# Fitting a helical minibinder to N-methyl-L-tryptophan oxidase

This site on bacterial N-methyl-L-tryptophan oxidase posed a problem of mixed chemistry. Acidic, basic and nonpolar side chains lay close together across loops, helices and strands, and any polar group that a binder covered would have to give up some of its bonds to water.

Target sequence: MVTERYDVVVAGAGGMGSAALYHLARRGVRVCAVERFGIAHDRGSSHGDTRLIRKAYMEHPDYVPLLHRAYELWEELEDEEVGELFARVGLLVAGDPNAEAMQGQAACYQAHDLPHEQLDAAAIAARYPGLAFPEEWSGFYDPLGGFLRVEDCVRRHVALAQQHGAKLYTGETILSWRREGAGVVVETERRRLLATRLVLATGAWAVPDLCRLGVAACVVRKVLLWYQGRGVEQYARGAFPCFFIADGEQYFYGFPAEAPWGLKLAEHNVSHDPVDDPLQLDRALTDGDQPCVLDFLVRFFPALQPELSKYAVCMYSLTPDKNFVLDIHPECPAVVFGAGFSGHGFKFSPVVGEILAELALEGDTQHPIEFLRLSRFAQRRS

Starting binder, 64 residues: MSEEEKRRELKRMVRILKDYAVAFLPELERYVNNPSKESLKSLEHAHRQLIKQMDAIVEFIRES

Both the structures and the outcomes described here were computed, and none was measured. Each mutant was made from the best design so far, called the incumbent, and compared with it.

## 1. Arg30Tyr

Arg30, on the binder's first helix, rested against the target's Arg127 despite their shared positive charge. The predicted interaction of the tyrosine mutant lost much of its strength against the incumbent. No reliable pose emerged, so the contacts could not explain why removing an apparent repulsion cost so much.

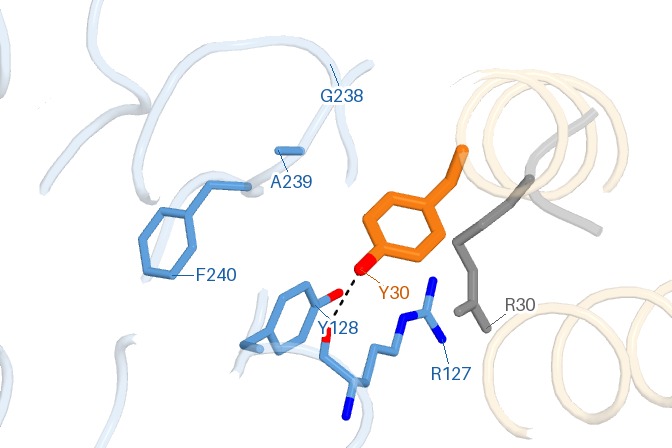
Arg30Tyr near the target's Arg127 and Tyr128, with the old side chain gray, the new one orange and target residues blue. The close-ups each come from a single predicted structure, whose polar contacts are dashed; the text goes by what most predictions agree on, which may be fewer bonds.

## 2. Tyr20His

Tyr20, on the first helix, lay against the target's Pro115. Histidine rendered the binder more potent in the prediction, and this mutant became the incumbent.

His20 kept the proline contact and added a hydrogen bond to the backbone of the target's Asp113. On the second helix, the binder's Gln49 also gained a bond to the target backbone at His116. The smaller ring probably put a polar nitrogen within reach of the loop while still covering the proline.

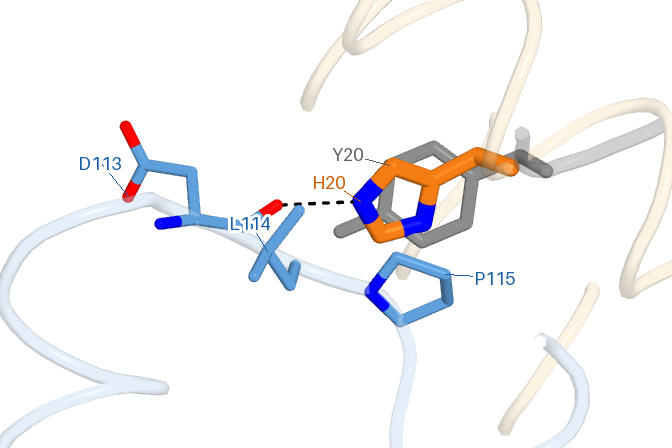
Tyr20His beside the target's Asp113, Leu114 and Pro115.

## 3. Ile51Val

Ile51, on the second helix, had no lasting contact with the target. Valine was evaluated for its effect on binding, and the computed call was neutral. It made no steady contact either, suggesting that the missing methylene mattered little. The mutation was not kept.

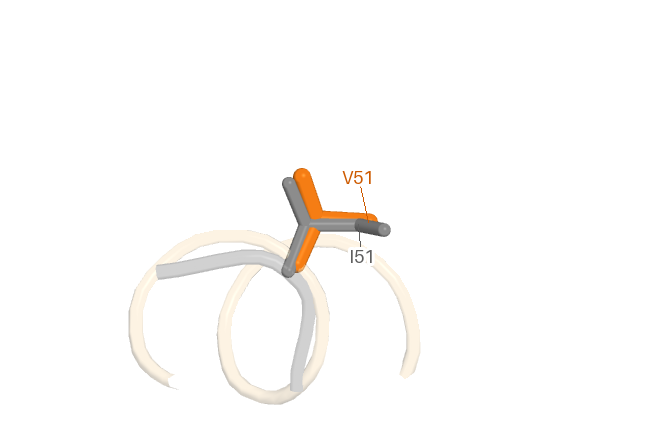
Ile51Val, with no target residue near enough to be drawn.

## 4. Gln49Tyr

The binder's Gln49 formed a hydrogen bond to the target backbone at His116. With tyrosine there, predicted affinity fell relative to the incumbent. Tyr49 found no consistent partner, probably because its rigid ring could not place a polar group where the flexible glutamine had held its amide.

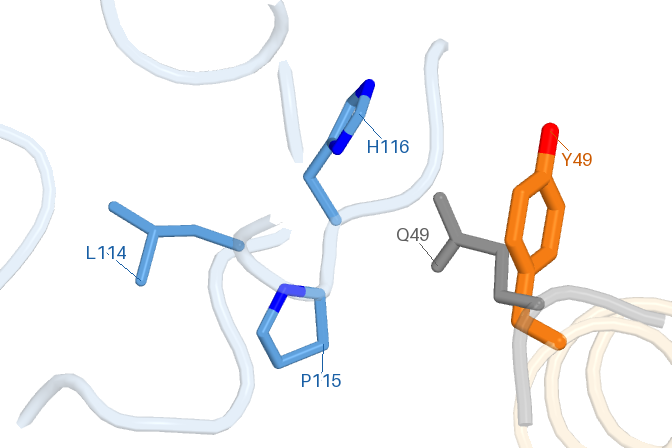
Gln49Tyr beside the target's Leu114, Pro115 and His116.

## 5. Arg12Ala

Arg12, on the first helix, had formed a salt bridge with the target's Asp113 at the start, but in the incumbent it only grazed that residue and His112. The alanine mutant's modelled interaction was far weaker. Ala12 had no stable contact. Arginine may have supplied a longer-range attraction to Asp113, since its light contacts alone did not account for so large a loss.

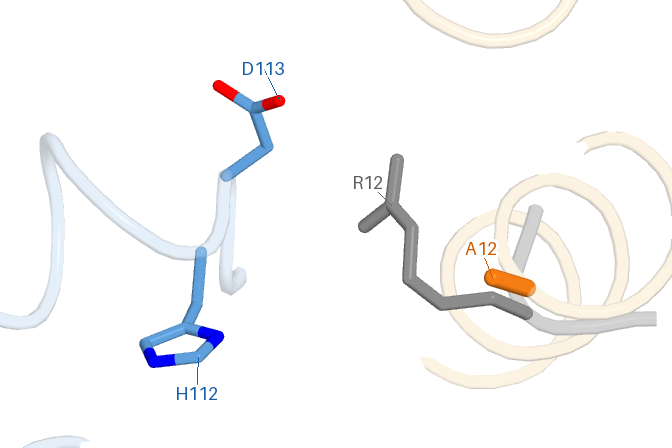
Arg12Ala near the target's His112 and Asp113.

## 6. Glu38Tyr

Glu38, on the second helix, leaned on the target's Arg127. Tyrosine was predicted to render the binder much less potent. The mutant could not be placed on the target with confidence, which left the cause uncertain, though a bulky ring may have fitted poorly beside the arginine.

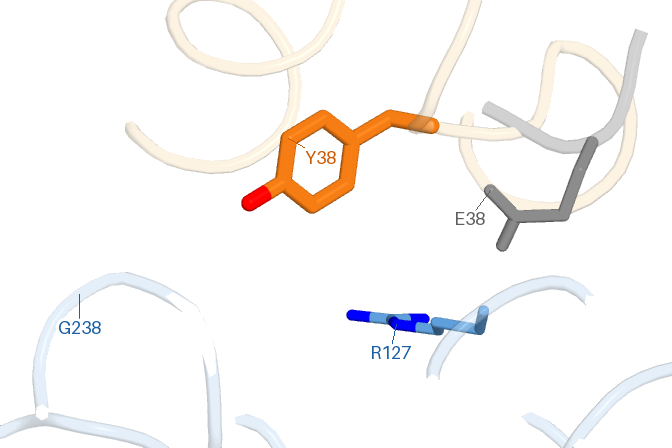
Glu38Tyr laid onto the earlier design's pose, with the target's Arg127 and Gly238.

## 7. Ala23Leu

Ala23, on the first helix, sat against the target's Pro115 and Pro143. The computed verdict on binding with leucine was strongly unfavorable. No trustworthy arrangement of the complex was found. A methyl group probably filled the space by the prolines, where a larger, branched side chain would push the helix away.

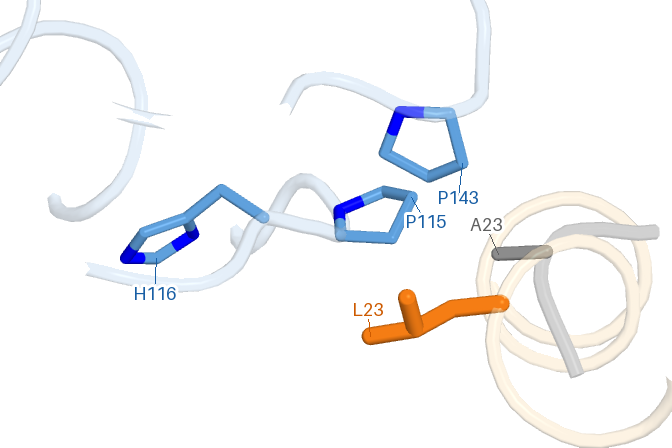
Ala23Leu with the target's Pro115, His116 and Pro143.

## 8. Ser42Lys

Ser42, on the second helix, was hydrogen-bonded to the target's Glu117. For the lysine mutant, expected affinity fell steeply.

Lys42 lost that bond and lay near the target's Arg127, another positive charge. The binder's Glu27 also lost its salt bridge to Arg127, and its Glu27 and Arg30 no longer sat near their like-charged target neighbors. Extra length and misplaced charge seem to have disturbed this whole polar cluster.

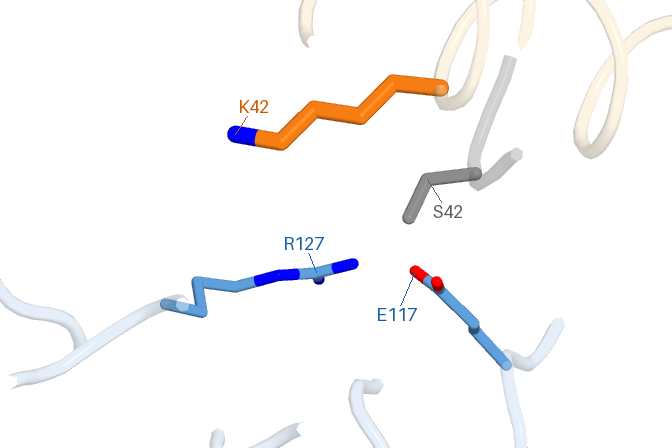
Ser42Lys with the target's Glu117 and Arg127.

## 9. Arg15Gln

Arg15, on the first helix, lay against the target's His68. The glutamine mutant's predicted interaction lost strength against the incumbent. Gln15 still touched His68, so the contacts offered no clear explanation. Losing a positive charge near the target's Glu72 was one plausible cause.

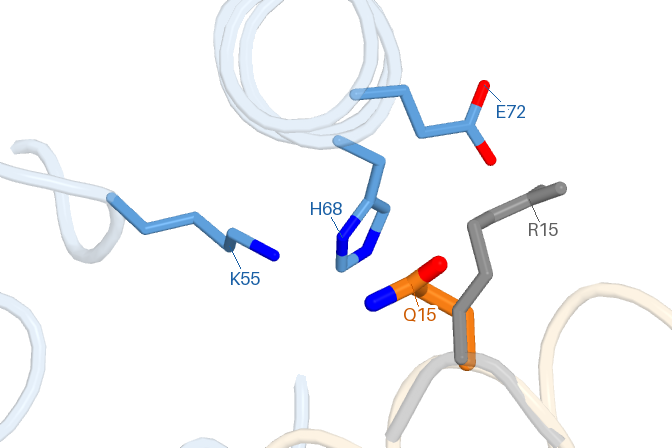
Arg15Gln with the target's Lys55, His68 and Glu72.

## 10. Gln49Leu

This mutation put leucine in place of the binder's Gln49, which bonded to the target backbone at His116. It rendered the binder far less potent in the model. Leu49 only brushed His116. Leucine is near glutamine in size but has no side-chain hydrogen-bonding group, which pointed to the amide as the useful feature.

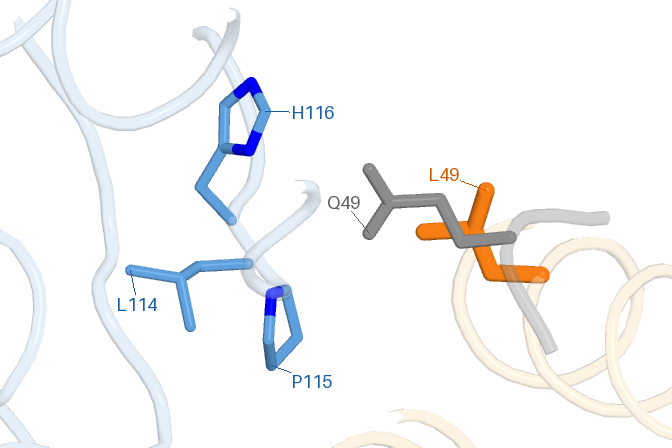
Gln49Leu beside the target's Leu114, Pro115 and His116.

## 11. His45Asn

His45, on the second helix, bonded to the backbone of the target's His116 and rested on its Glu117. Asparagine was assessed for its effect on binding, and the prediction was favorable. Tyr20His/His45Asn became the incumbent.

Asn45 preserved both contacts. The binder's Gln49 now also packed against His116, while its Glu38 came near the like-charged Glu117 of the target. The smaller amide may have let the second helix settle closer without giving up the backbone bond.

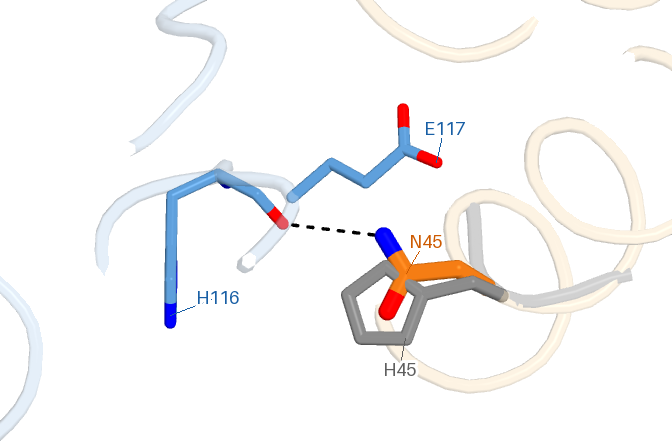
His45Asn with the target's His116 and Glu117.

## 12. Glu27Tyr

Glu27, on the first helix, sat near another negative charge, the target's Glu117. With tyrosine, predicted affinity stayed about level, and the incumbent stood.

Tyr27 hydrogen-bonded to Glu117 and lay against the target's Glu117, Tyr141 and Pro143. The binder's Asp19 gained packing with the target's Lys55, but its Asn45 lost packing with Glu117. Gains and losses may have cancelled, so a busier interface did not mean a better one.

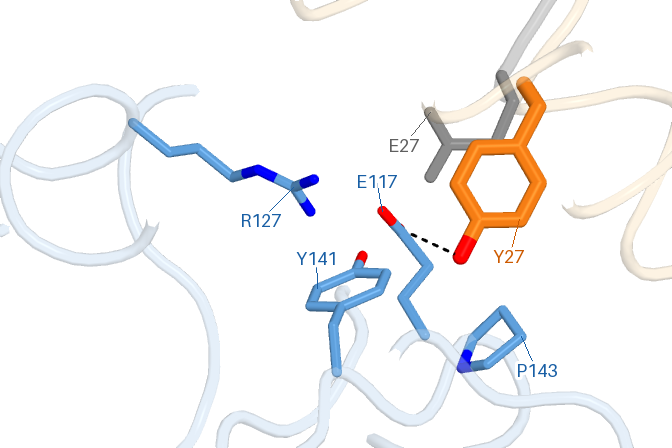
Glu27Tyr among the target's Glu117, Arg127, Tyr141 and Pro143.

## 13. Glu29Ala

Glu29, on the first helix, had no regular partner on the target. The alanine mutant's computed interaction kept roughly the incumbent's strength, and the mutation was not carried forward. Ala29 likewise made no steady contact. A salt bridge appeared between the binder's Lys18 and the target's Glu75, but apparently added little.

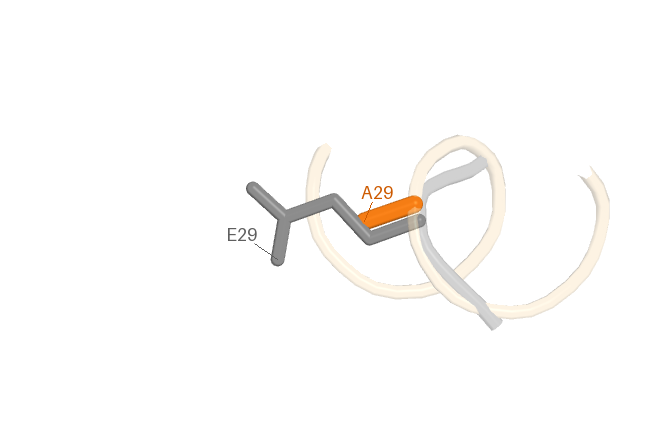
Glu29Ala, with no target residue close enough to show.

## 14. Glu38Gln

In the incumbent, the binder's Glu38 packed and formed a salt bridge with the target's Arg127, while lying near the target's Glu117. Glutamine left predicted potency essentially unchanged and was not adopted.

Gln38 retained only the packing. Removing the charge probably gave up an attraction and a repulsion together. Set beside the tyrosine mutant, this suggested that shape mattered more here than charge.

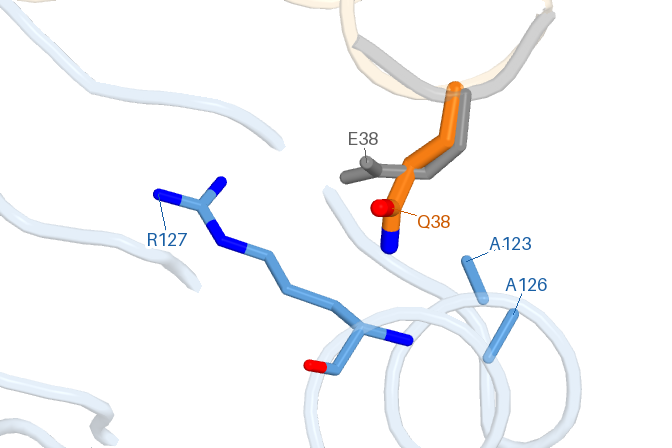
Glu38Gln with the target's Ala123, Ala126 and Arg127.

## 15. Gln49Lys

The binder's Gln49 now both touched the target's His116 and bonded to its backbone. For lysine, the call on predicted binding was strongly unfavorable, and the model gave no dependable pose. Lysine can donate hydrogen bonds, but its longer reach and the cost of stripping water from its charge may have made it a poor substitute for a neutral amide.

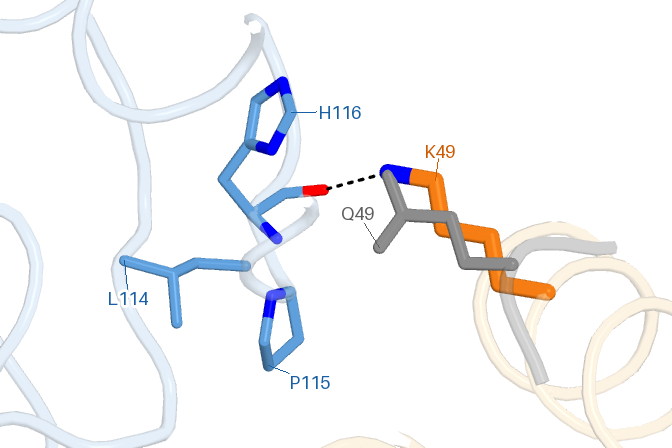
Gln49Lys beside the target's Leu114, Pro115 and His116.

## 16. Ile16Tyr

Ile16, on the first helix, rested against the target's Asp113. For the tyrosine mutant, modelled affinity fell relative to the incumbent.

Tyr16 reached the target's His68, His112, Asp113 and Leu114, and hydrogen-bonded to His112. The binder's His20 and Arg30 gained packing too, but His20 lost its backbone bond to Asp113 and Gln49 its packing against His116. The large ring probably won its contacts by shifting more valuable ones out of place.

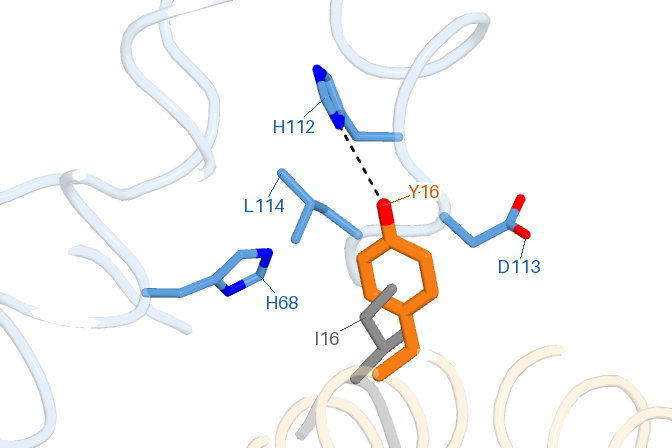
Ile16Tyr among the target's His68, His112, Asp113 and Leu114.

## The resulting design

The best design was Tyr20His/His45Asn. It was predicted to bind far better than the starting binder, with a confidently modelled interface.

Final sequence: MSEEEKRRELKRMVRILKDHAVAFLPELERYVNNPSKESLKSLENAHRQLIKQMDAIVEFIRES

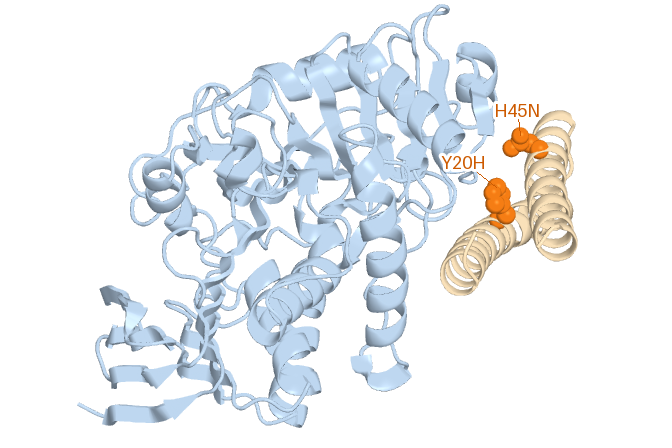
The final complex, with the target pale blue, the binder pale orange and the side chains changed by Tyr20His/His45Asn as orange spheres.

## What this target wanted from a binder

The predictions favored modestly sized polar side chains that bonded to the backbone of the target loop from Asp113 to His116. The binder's His20, Asn45 and Gln49 did this, and tyrosine, leucine and lysine all fared worse at position 49. Small residues were preferred at binder Ala23, against the target's prolines, and at Ser42, bonded to the target's Glu117.

On the first helix, the predictions also favored keeping Ile16, Arg12 and Arg15, the last of which formed a salt bridge with the target's Glu72 in the final model. The binder's Asp19 paired with the target's Lys55 but was never varied. Arg30 was preferred to tyrosine, while position 38 accepted either glutamate or glutamine against the target's Arg127. The mutations tried at binder positions 27, 29 and 51 made little difference.

The predictions argued against the bulky replacements tried at binder positions 16, 23 and 38, against lysine at 42, and against added contacts that came at the expense of a hydrogen bond to the loop backbone.